How does a small helical protein hold on to a surface that mixes greasy and polar chemistry? The target here is the Ubiquitin 3 binding protein But2 C-terminal domain-containing protein from an unclassified Peniophora. Its site includes strands bearing hydrophobic L43, L45 and I178, alongside tyrosines, glutamines and aspartates. Covering the former means displacing water, while burying the latter without partners costs energy.

Target sequence: MRTLALTSLTVALPIIALPTTHLRRSNACPADSVLDAPSFTLLALDVADSTVARALTLSGVHNTTVLVANDTDSTPPIAFTMTKGALVSDEASSLIIPTPGGLLEFGDTTSPAAAYCDVYSTSPHGTQYPYTLGVNGDTTSLSICTSSSSNVNVVVFEPTESTSYNQSSCTPVVVHIIQ

The starting minibinder has 68 residues: GKTKEELEKEIEELAEELEETVKKGELTKSNKVKFAIKFFKLKGEVKGIDSKLFDKLEELIFKYIMRR

Every structure and change in binding below is a computational prediction, unconfirmed by measurement.

At the start, the binder's second helix lays V33, I37 and F40 across the target's strands, while F62 and M66 on the third helix and R68 at the tail reach the target's Y129, I178 and Y131, respectively. Each variant mutates the binder and is compared with the working design, the best one so far.

## Variant 1: F40I, K41L, E45Q

Think of F40I, K41L and E45Q together as a large downgrade to predicted binding. In the working design, the binder's F40 rests on the target's L43, L45 and A53, while K41 and E45 only graze target T51. The variant has no reliable binding position. Losing the ring is a plausible cause, though the mutations cannot be separated.

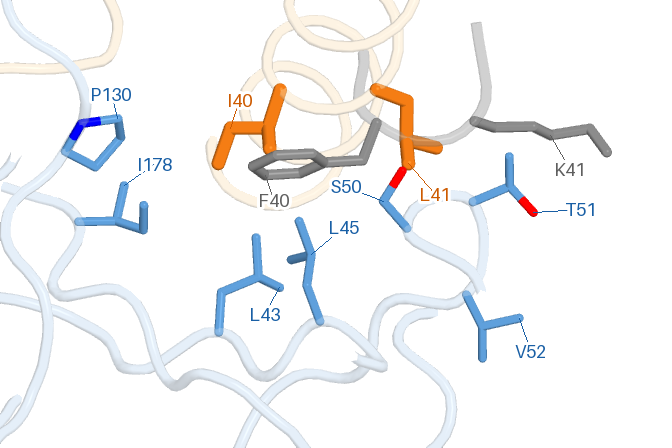
F40I and K41L near target L43, L45 and T51, with old side chains gray, new ones orange and target residues blue. Dashes in these pictures mark polar contacts in a single prediction; some don't hold up in repeat predictions, and the text doesn't count them.

## Variant 2: F62L

With F62L, predicted binding improves. The third-helix phenylalanine lay against the target's Y129 and P130, whereas leucine keeps only Y129. New hydrogen bonds appear from binder K43 to target Y129 and from binder E58 to target Q128. The smaller side chain may let these polar partners settle together. F62L joins the working design.

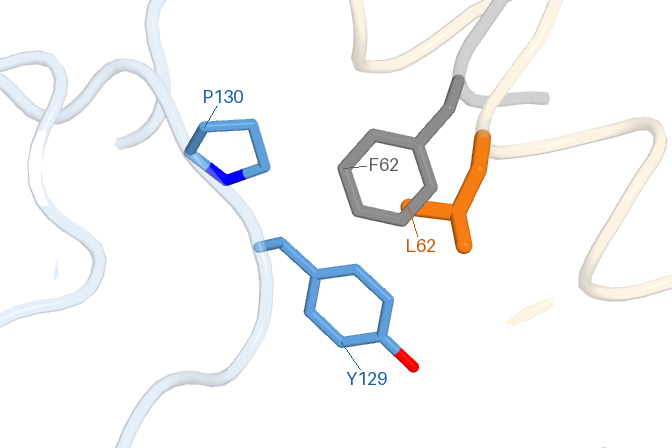
F62L beside target Y129 and P130.

## Variant 3: K32I, E58R, M66E

As a result of K32I, E58R and M66E, much predicted affinity is lost. Binder K32 had hydrogen-bonded to the backbone of target Q179, E58 to target Q128 and Y129, and M66 had nestled against target Y129, H176 and I178. No dependable complex emerges. Removing a donor, reversing a charge and putting an acid beside I178 could each be costly.

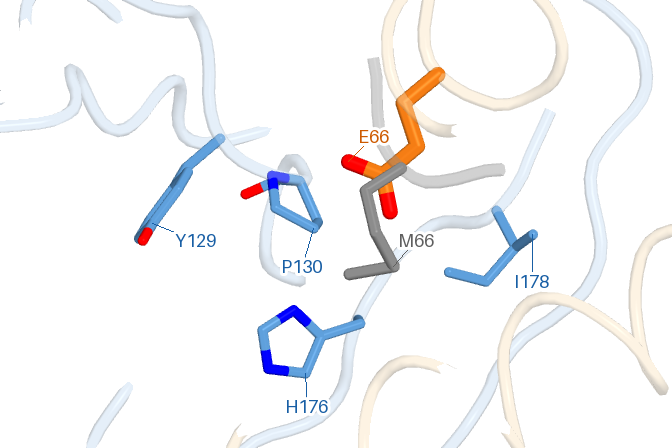
M66E among target Y129, P130, H176 and I178.

## Variant 4: T21V, K29N, K43N

With T21V, K29N and K43N introduced, the binder's computed affinity falls. Position 21, on the first helix, has no lasting target contact either way, and N43 preserves the hydrogen bond to target Y129. The clearest change is at 29, where lysine lay along the target's S39, F40 and T41 but asparagine only skims the surface. Its shorter reach may be the problem.

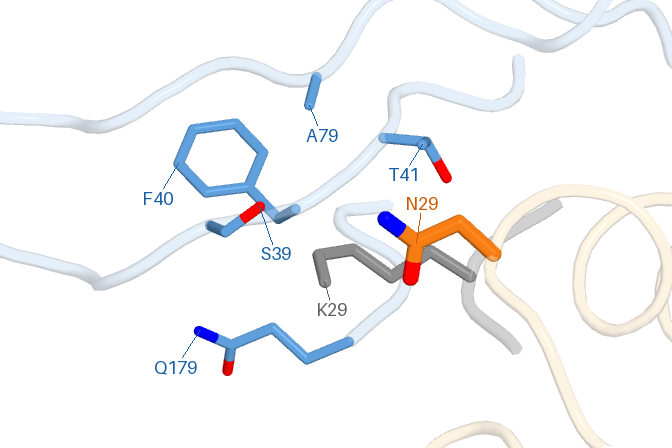
K29N near target S39, F40 and T41.

## Variant 5: K32N, A36T, R68L

With K32N, A36T and R68L in place, the target is predicted to be engaged far worse than by the working design. The binder sits differently, although N32 keeps the backbone hydrogen bond to target Q179 and T36 meets target T41 and L43. R68 had formed a salt bridge with target D118, hydrogen-bonded to Q179 and leaned on Y131. Leucine can make neither polar interaction and lands by target H125 and T127, suggesting a lost anchor.

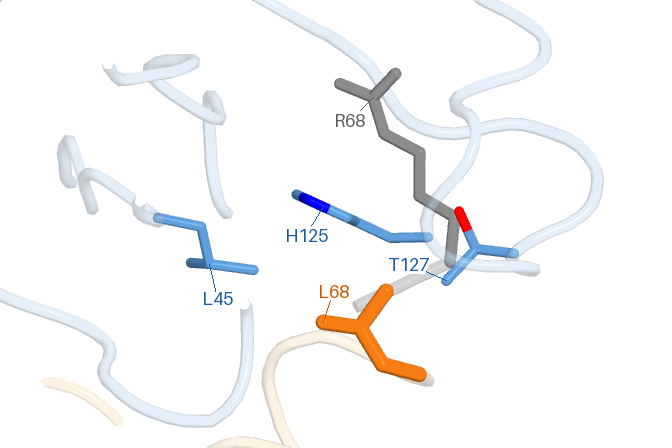
R68L near target H125 and T127, with the old binder overlaid on the new pose.

## Variant 6: K43Q, I65L, R68F

Consider K43Q, I65L and R68F a major setback for modelled binding. Binder Q43 hydrogen-bonds to target Q128 and Y129, and position 65 still just brushes target I178. F68, however, holds none of arginine's contacts, and binder E58 loses its bond to Q128. The missing positive charge near target D118 is the likeliest explanation.

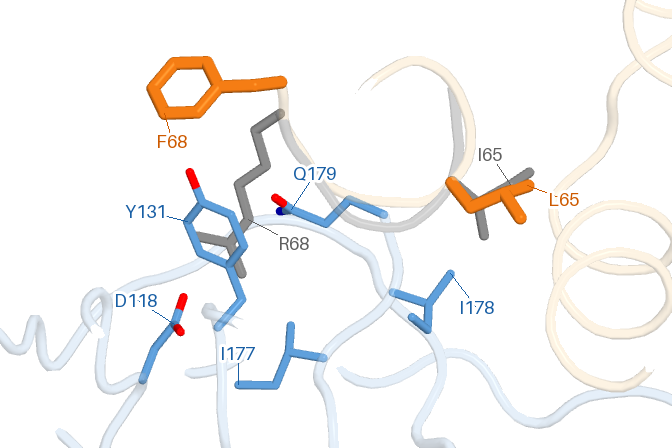
R68F and I65L with target D118, Y131, I178 and Q179.

## Variant 7: K41Q, I65A, M66F

With K41Q, I65A and M66F, predicted binding holds about steady. Binder positions 41 and 65 stay at the fringe of the interface. F66 keeps methionine's contacts with target Y129, H176 and I178 and adds P130, while binder K29 gains hydrogen bonds to target S39 and T41. There seems to be room for a ring at 66, but the added contacts bring no net benefit, and the working design stays.

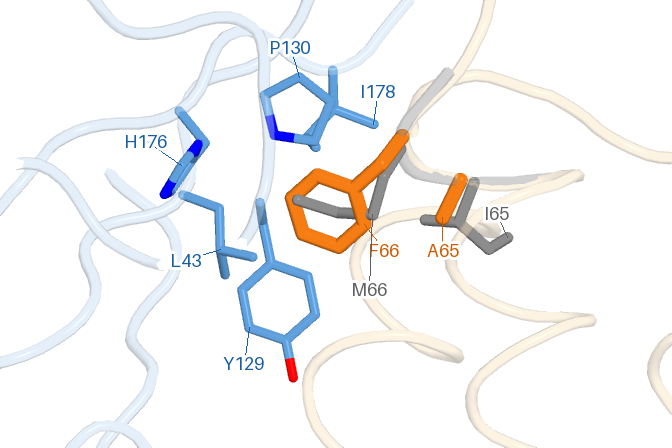
M66F and I65A near target Y129, P130, H176 and I178.

## Variant 8: F40L, K41L, L62V

F40L, K41L and L62V together cost a great deal of predicted affinity. Binder F40 had spanned the target's L43, L45, A53 and Y129, with L62 also against Y129 and K41 at the edge. The variant finds no convincing placement. Shrinking both 40 and 62 may leave hydrophobic surface poorly covered, even though the replacements are greasy too.

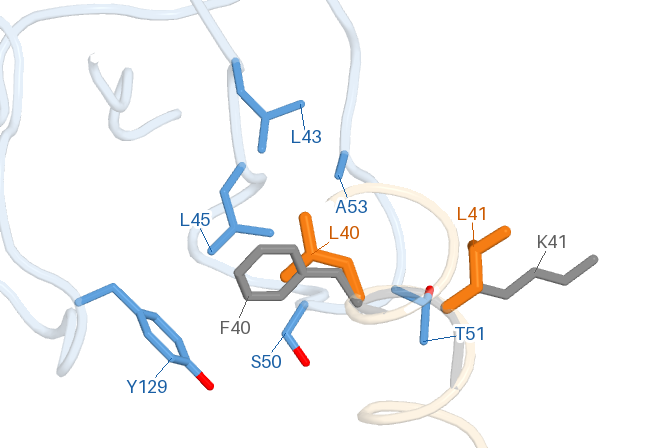
F40L and K41L near target L43, L45, T51 and Y129, with the variant overlaid on the earlier design's pose.

## Variant 9: V33M

With V33M introduced, computed affinity is essentially unchanged. In the working design this second-helix valine touches only target A55, and the longer methionine also reaches T41 and L43. Meanwhile binder K32 slips off target I178. The contacts do not explain why broader coverage earns nothing, and the mutation is set aside.

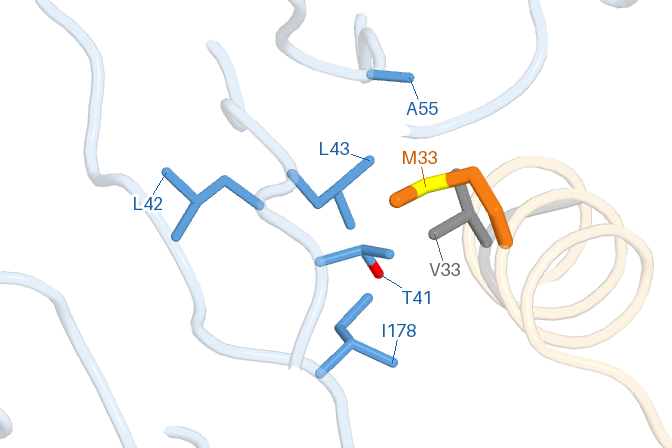
V33M beside target T41, L43 and A55.

## Variant 10: L62K

With L62K in place, the target is engaged about as well as by the working design, according to the prediction. Lysine rests on target Y129 just as leucine does, and binder K29 picks up hydrogen bonds to target S39 and T41. Lysine's hydrocarbon stem probably stands in for leucine while its charge stays in water. L62 is retained.

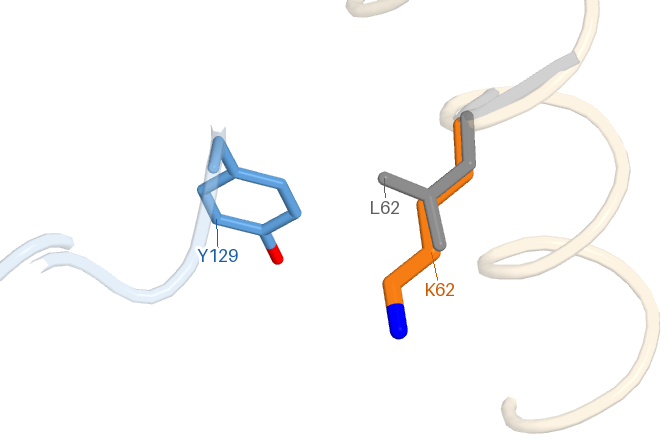
L62K beside target Y129.

## Variant 11: V33N, I37G, M66I

Think of V33N, I37G and M66I as a steep downgrade to expected binding. Binder V33 and I37 had covered target A55, L43 and A53, and M66 had reached Y129, H176 and I178. No trustworthy pose remains. Asparagine brings polarity to a greasy patch, and glycine removes a side chain and tends to loosen helices, so several causes are possible.

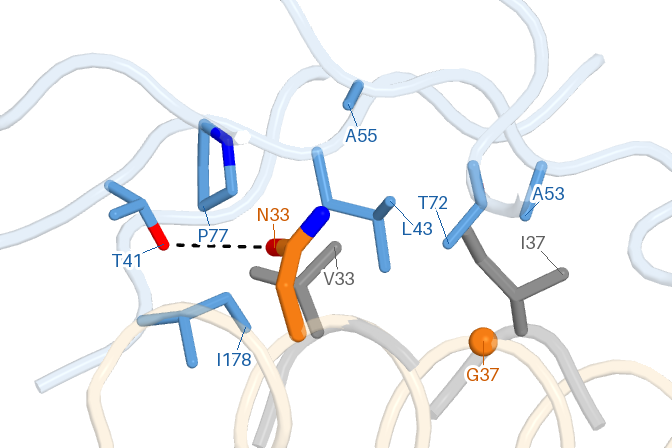
V33N and I37G near target L43, A53 and A55.

## Variant 12: V33M, A36L, K56R

With V33M, A36L and K56R, modelled binding improves. Binder A36 scarcely reached target L43, but leucine bridges L43 and I178, while M33 covers L43 and A55. Position 56 has no steady target contact before or after. Since V33M alone was neutral, L36 filling space between the strands is the likely contributor, perhaps together with methionine, though no variant isolates it. All three mutations enter the working design.

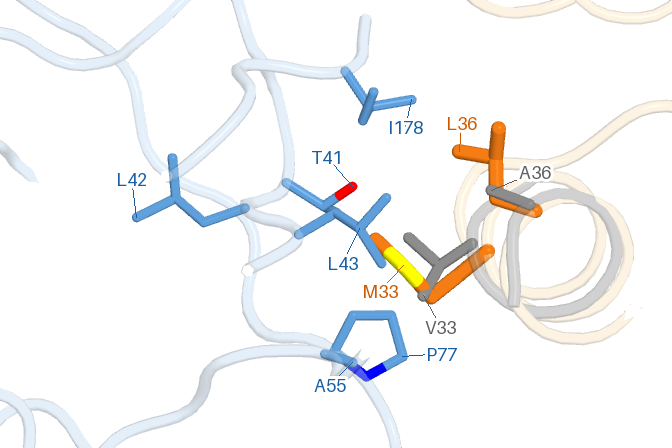
V33M and A36L against target L43, A55 and I178.

## Variant 13: M33W, F40H, R68N

As a result of M33W, F40H and R68N, predicted affinity drops sharply. The old side chains had covered the target's L43, L45 and A55 and paired with its D118, and the variant cannot be placed with confidence. Tryptophan may crowd the strands, histidine is more polar than phenylalanine, and asparagine lacks arginine's charge and reach.

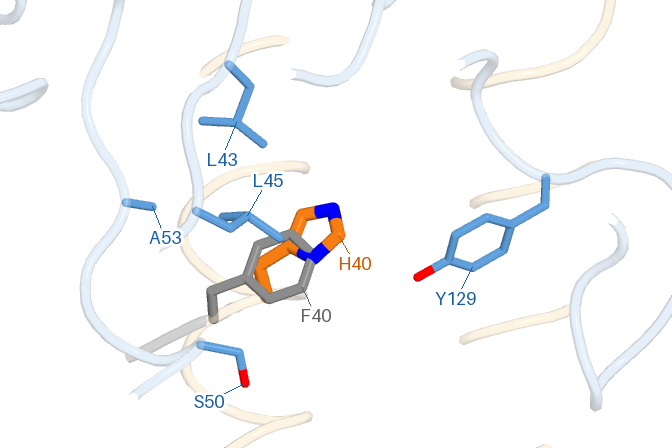
F40H near target L43, L45, A53 and Y129.

## Variant 14: K29M, F40R, K41F

With K29M, F40R and K41F introduced, the binder's expected affinity plunges. No credible complex is found. Methionine cannot replace the hydrogen bond from binder K29 to target S39, and arginine at 40 would put a charge against target L43 and L45. Any help from a ring at peripheral position 41 evidently falls short.

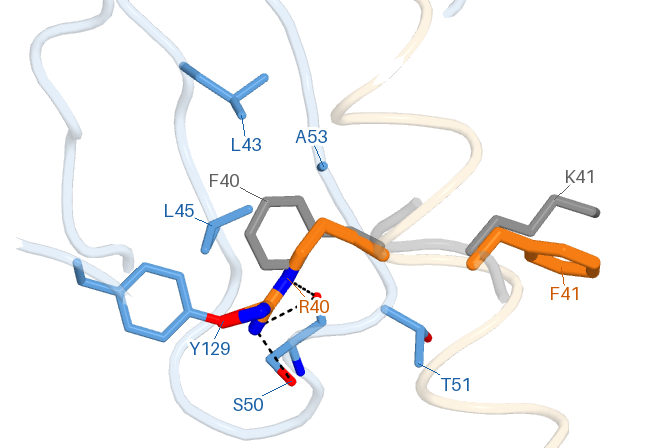
F40R and K41F near target L43, L45, T51 and Y129.

## Variant 15: K34E, K41H, R68V

With K34E, K41H and R68V in place, predicted engagement is far poorer than in the working design. Binder position 34 loses its faint contact with target D73, and an acid there might be repelled. H41 remains marginal. V68 only grazes target Q179, giving up D118 and Y131, which again points to the tail arginine.

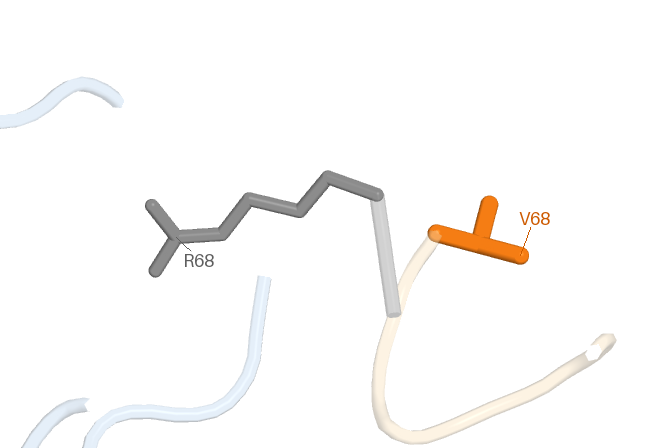
R68V, with the old binder overlaid on the new pose and no target residue close enough to draw.

## Variant 16: K43M, E45L, R68Q

Count K43M, E45L and R68Q as a heavy loss for computed binding. Binder M43 still touches target Y129 but loses the hydrogen bond, and L45 settles onto target T51. Q68 makes no lasting contact. Polarity alone does not seem to replace arginine, although the change at 43 may share the blame.

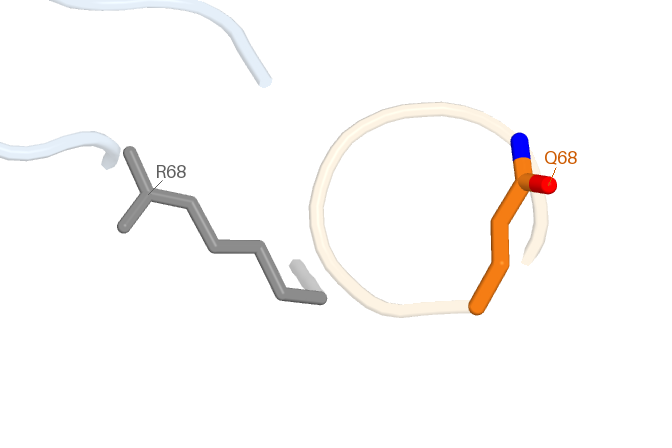
R68Q, with the old binder overlaid on the new pose and no target residue within drawing range.

## Variant 17: L62Y

With L62Y, predicted binding weakens greatly. Leucine sat on target Y129, whereas tyrosine lies against Q128 instead. Binder F40 also loses Y129, and binder K29 loses its hydrogen bond to target S39. Since leucine also beat phenylalanine and lysine matched leucine, a rigid ring here probably disturbs the fit around Y129.

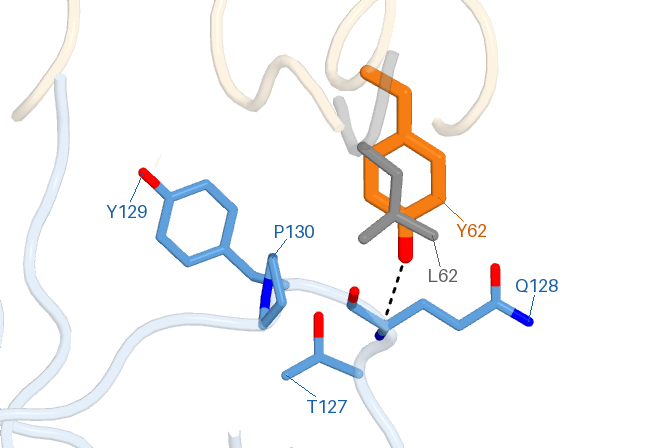
L62Y near target Q128, Y129 and P130.

## Variant 18: F40Y

As a result of F40Y, a large share of predicted affinity is lost. The binder's ring keeps target L45 and A53 but trades L43 and Y129 for T51, and the hydrogen bonds from binder K43 and K29 disappear. Only a hydroxyl is added, suggesting that this hydrophobic spot cannot accommodate it without shifting the ring.

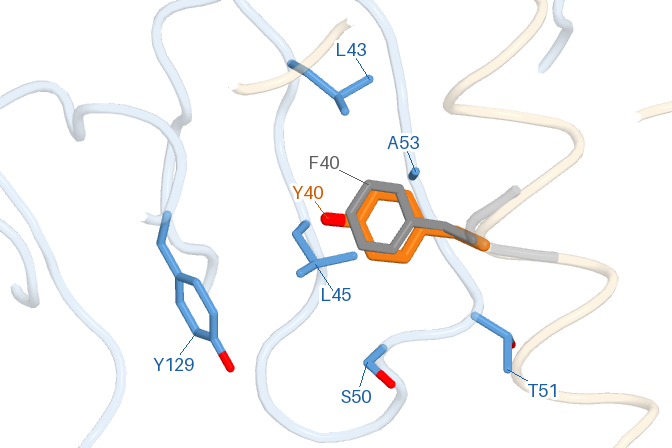
F40Y among target L43, L45, T51, A53 and Y129.

## What this target wants

The best design overall is variant 12, which carries V33M, A36L, K56R and F62L. It has a confidently modelled interface and is predicted to bind far better than the start.

Final sequence: GKTKEELEKEIEELAEELEETVKKGELTKSNKMKFLIKFFKLKGEVKGIDSKLFDRLEELILKYIMRR

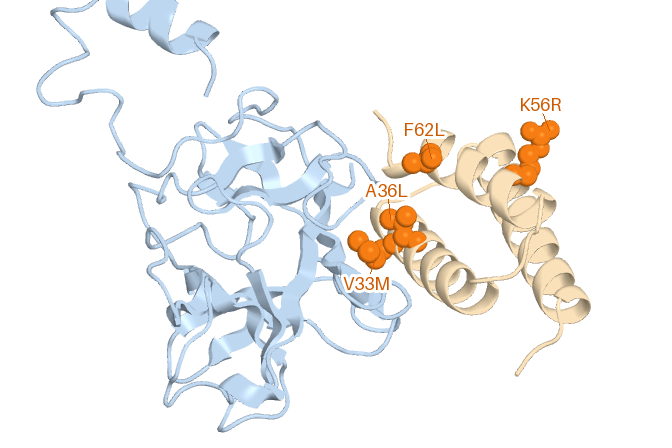
The whole final complex, with the target pale blue, the binder pale orange and side chains that differ from the start as orange spheres.

The predictions favor a hydrophobic face on the binder's second helix, with M33, L36, I37 and F40 covering the target's L43, L45, A53, A55 and I178. Position 40 looks best as phenylalanine: every variant replacing it fares far worse, though only tyrosine is tried alone.

Around target Y129, they favor leucine or lysine at binder position 62, methionine or phenylalanine at 66, and hydrogen-bonding side chains such as K43 and E58. At the edges, they favor long basic residues, with K29 reaching target S39, K32 reaching Q179 and R68 pairing with D118. Every variant lacking R68 falls far behind, although each carries other mutations too.

The changes to avoid, on these predictions, are an aromatic ring at 62, added polarity or reduced bulk on the hydrophobic face, and an uncharged residue at 68.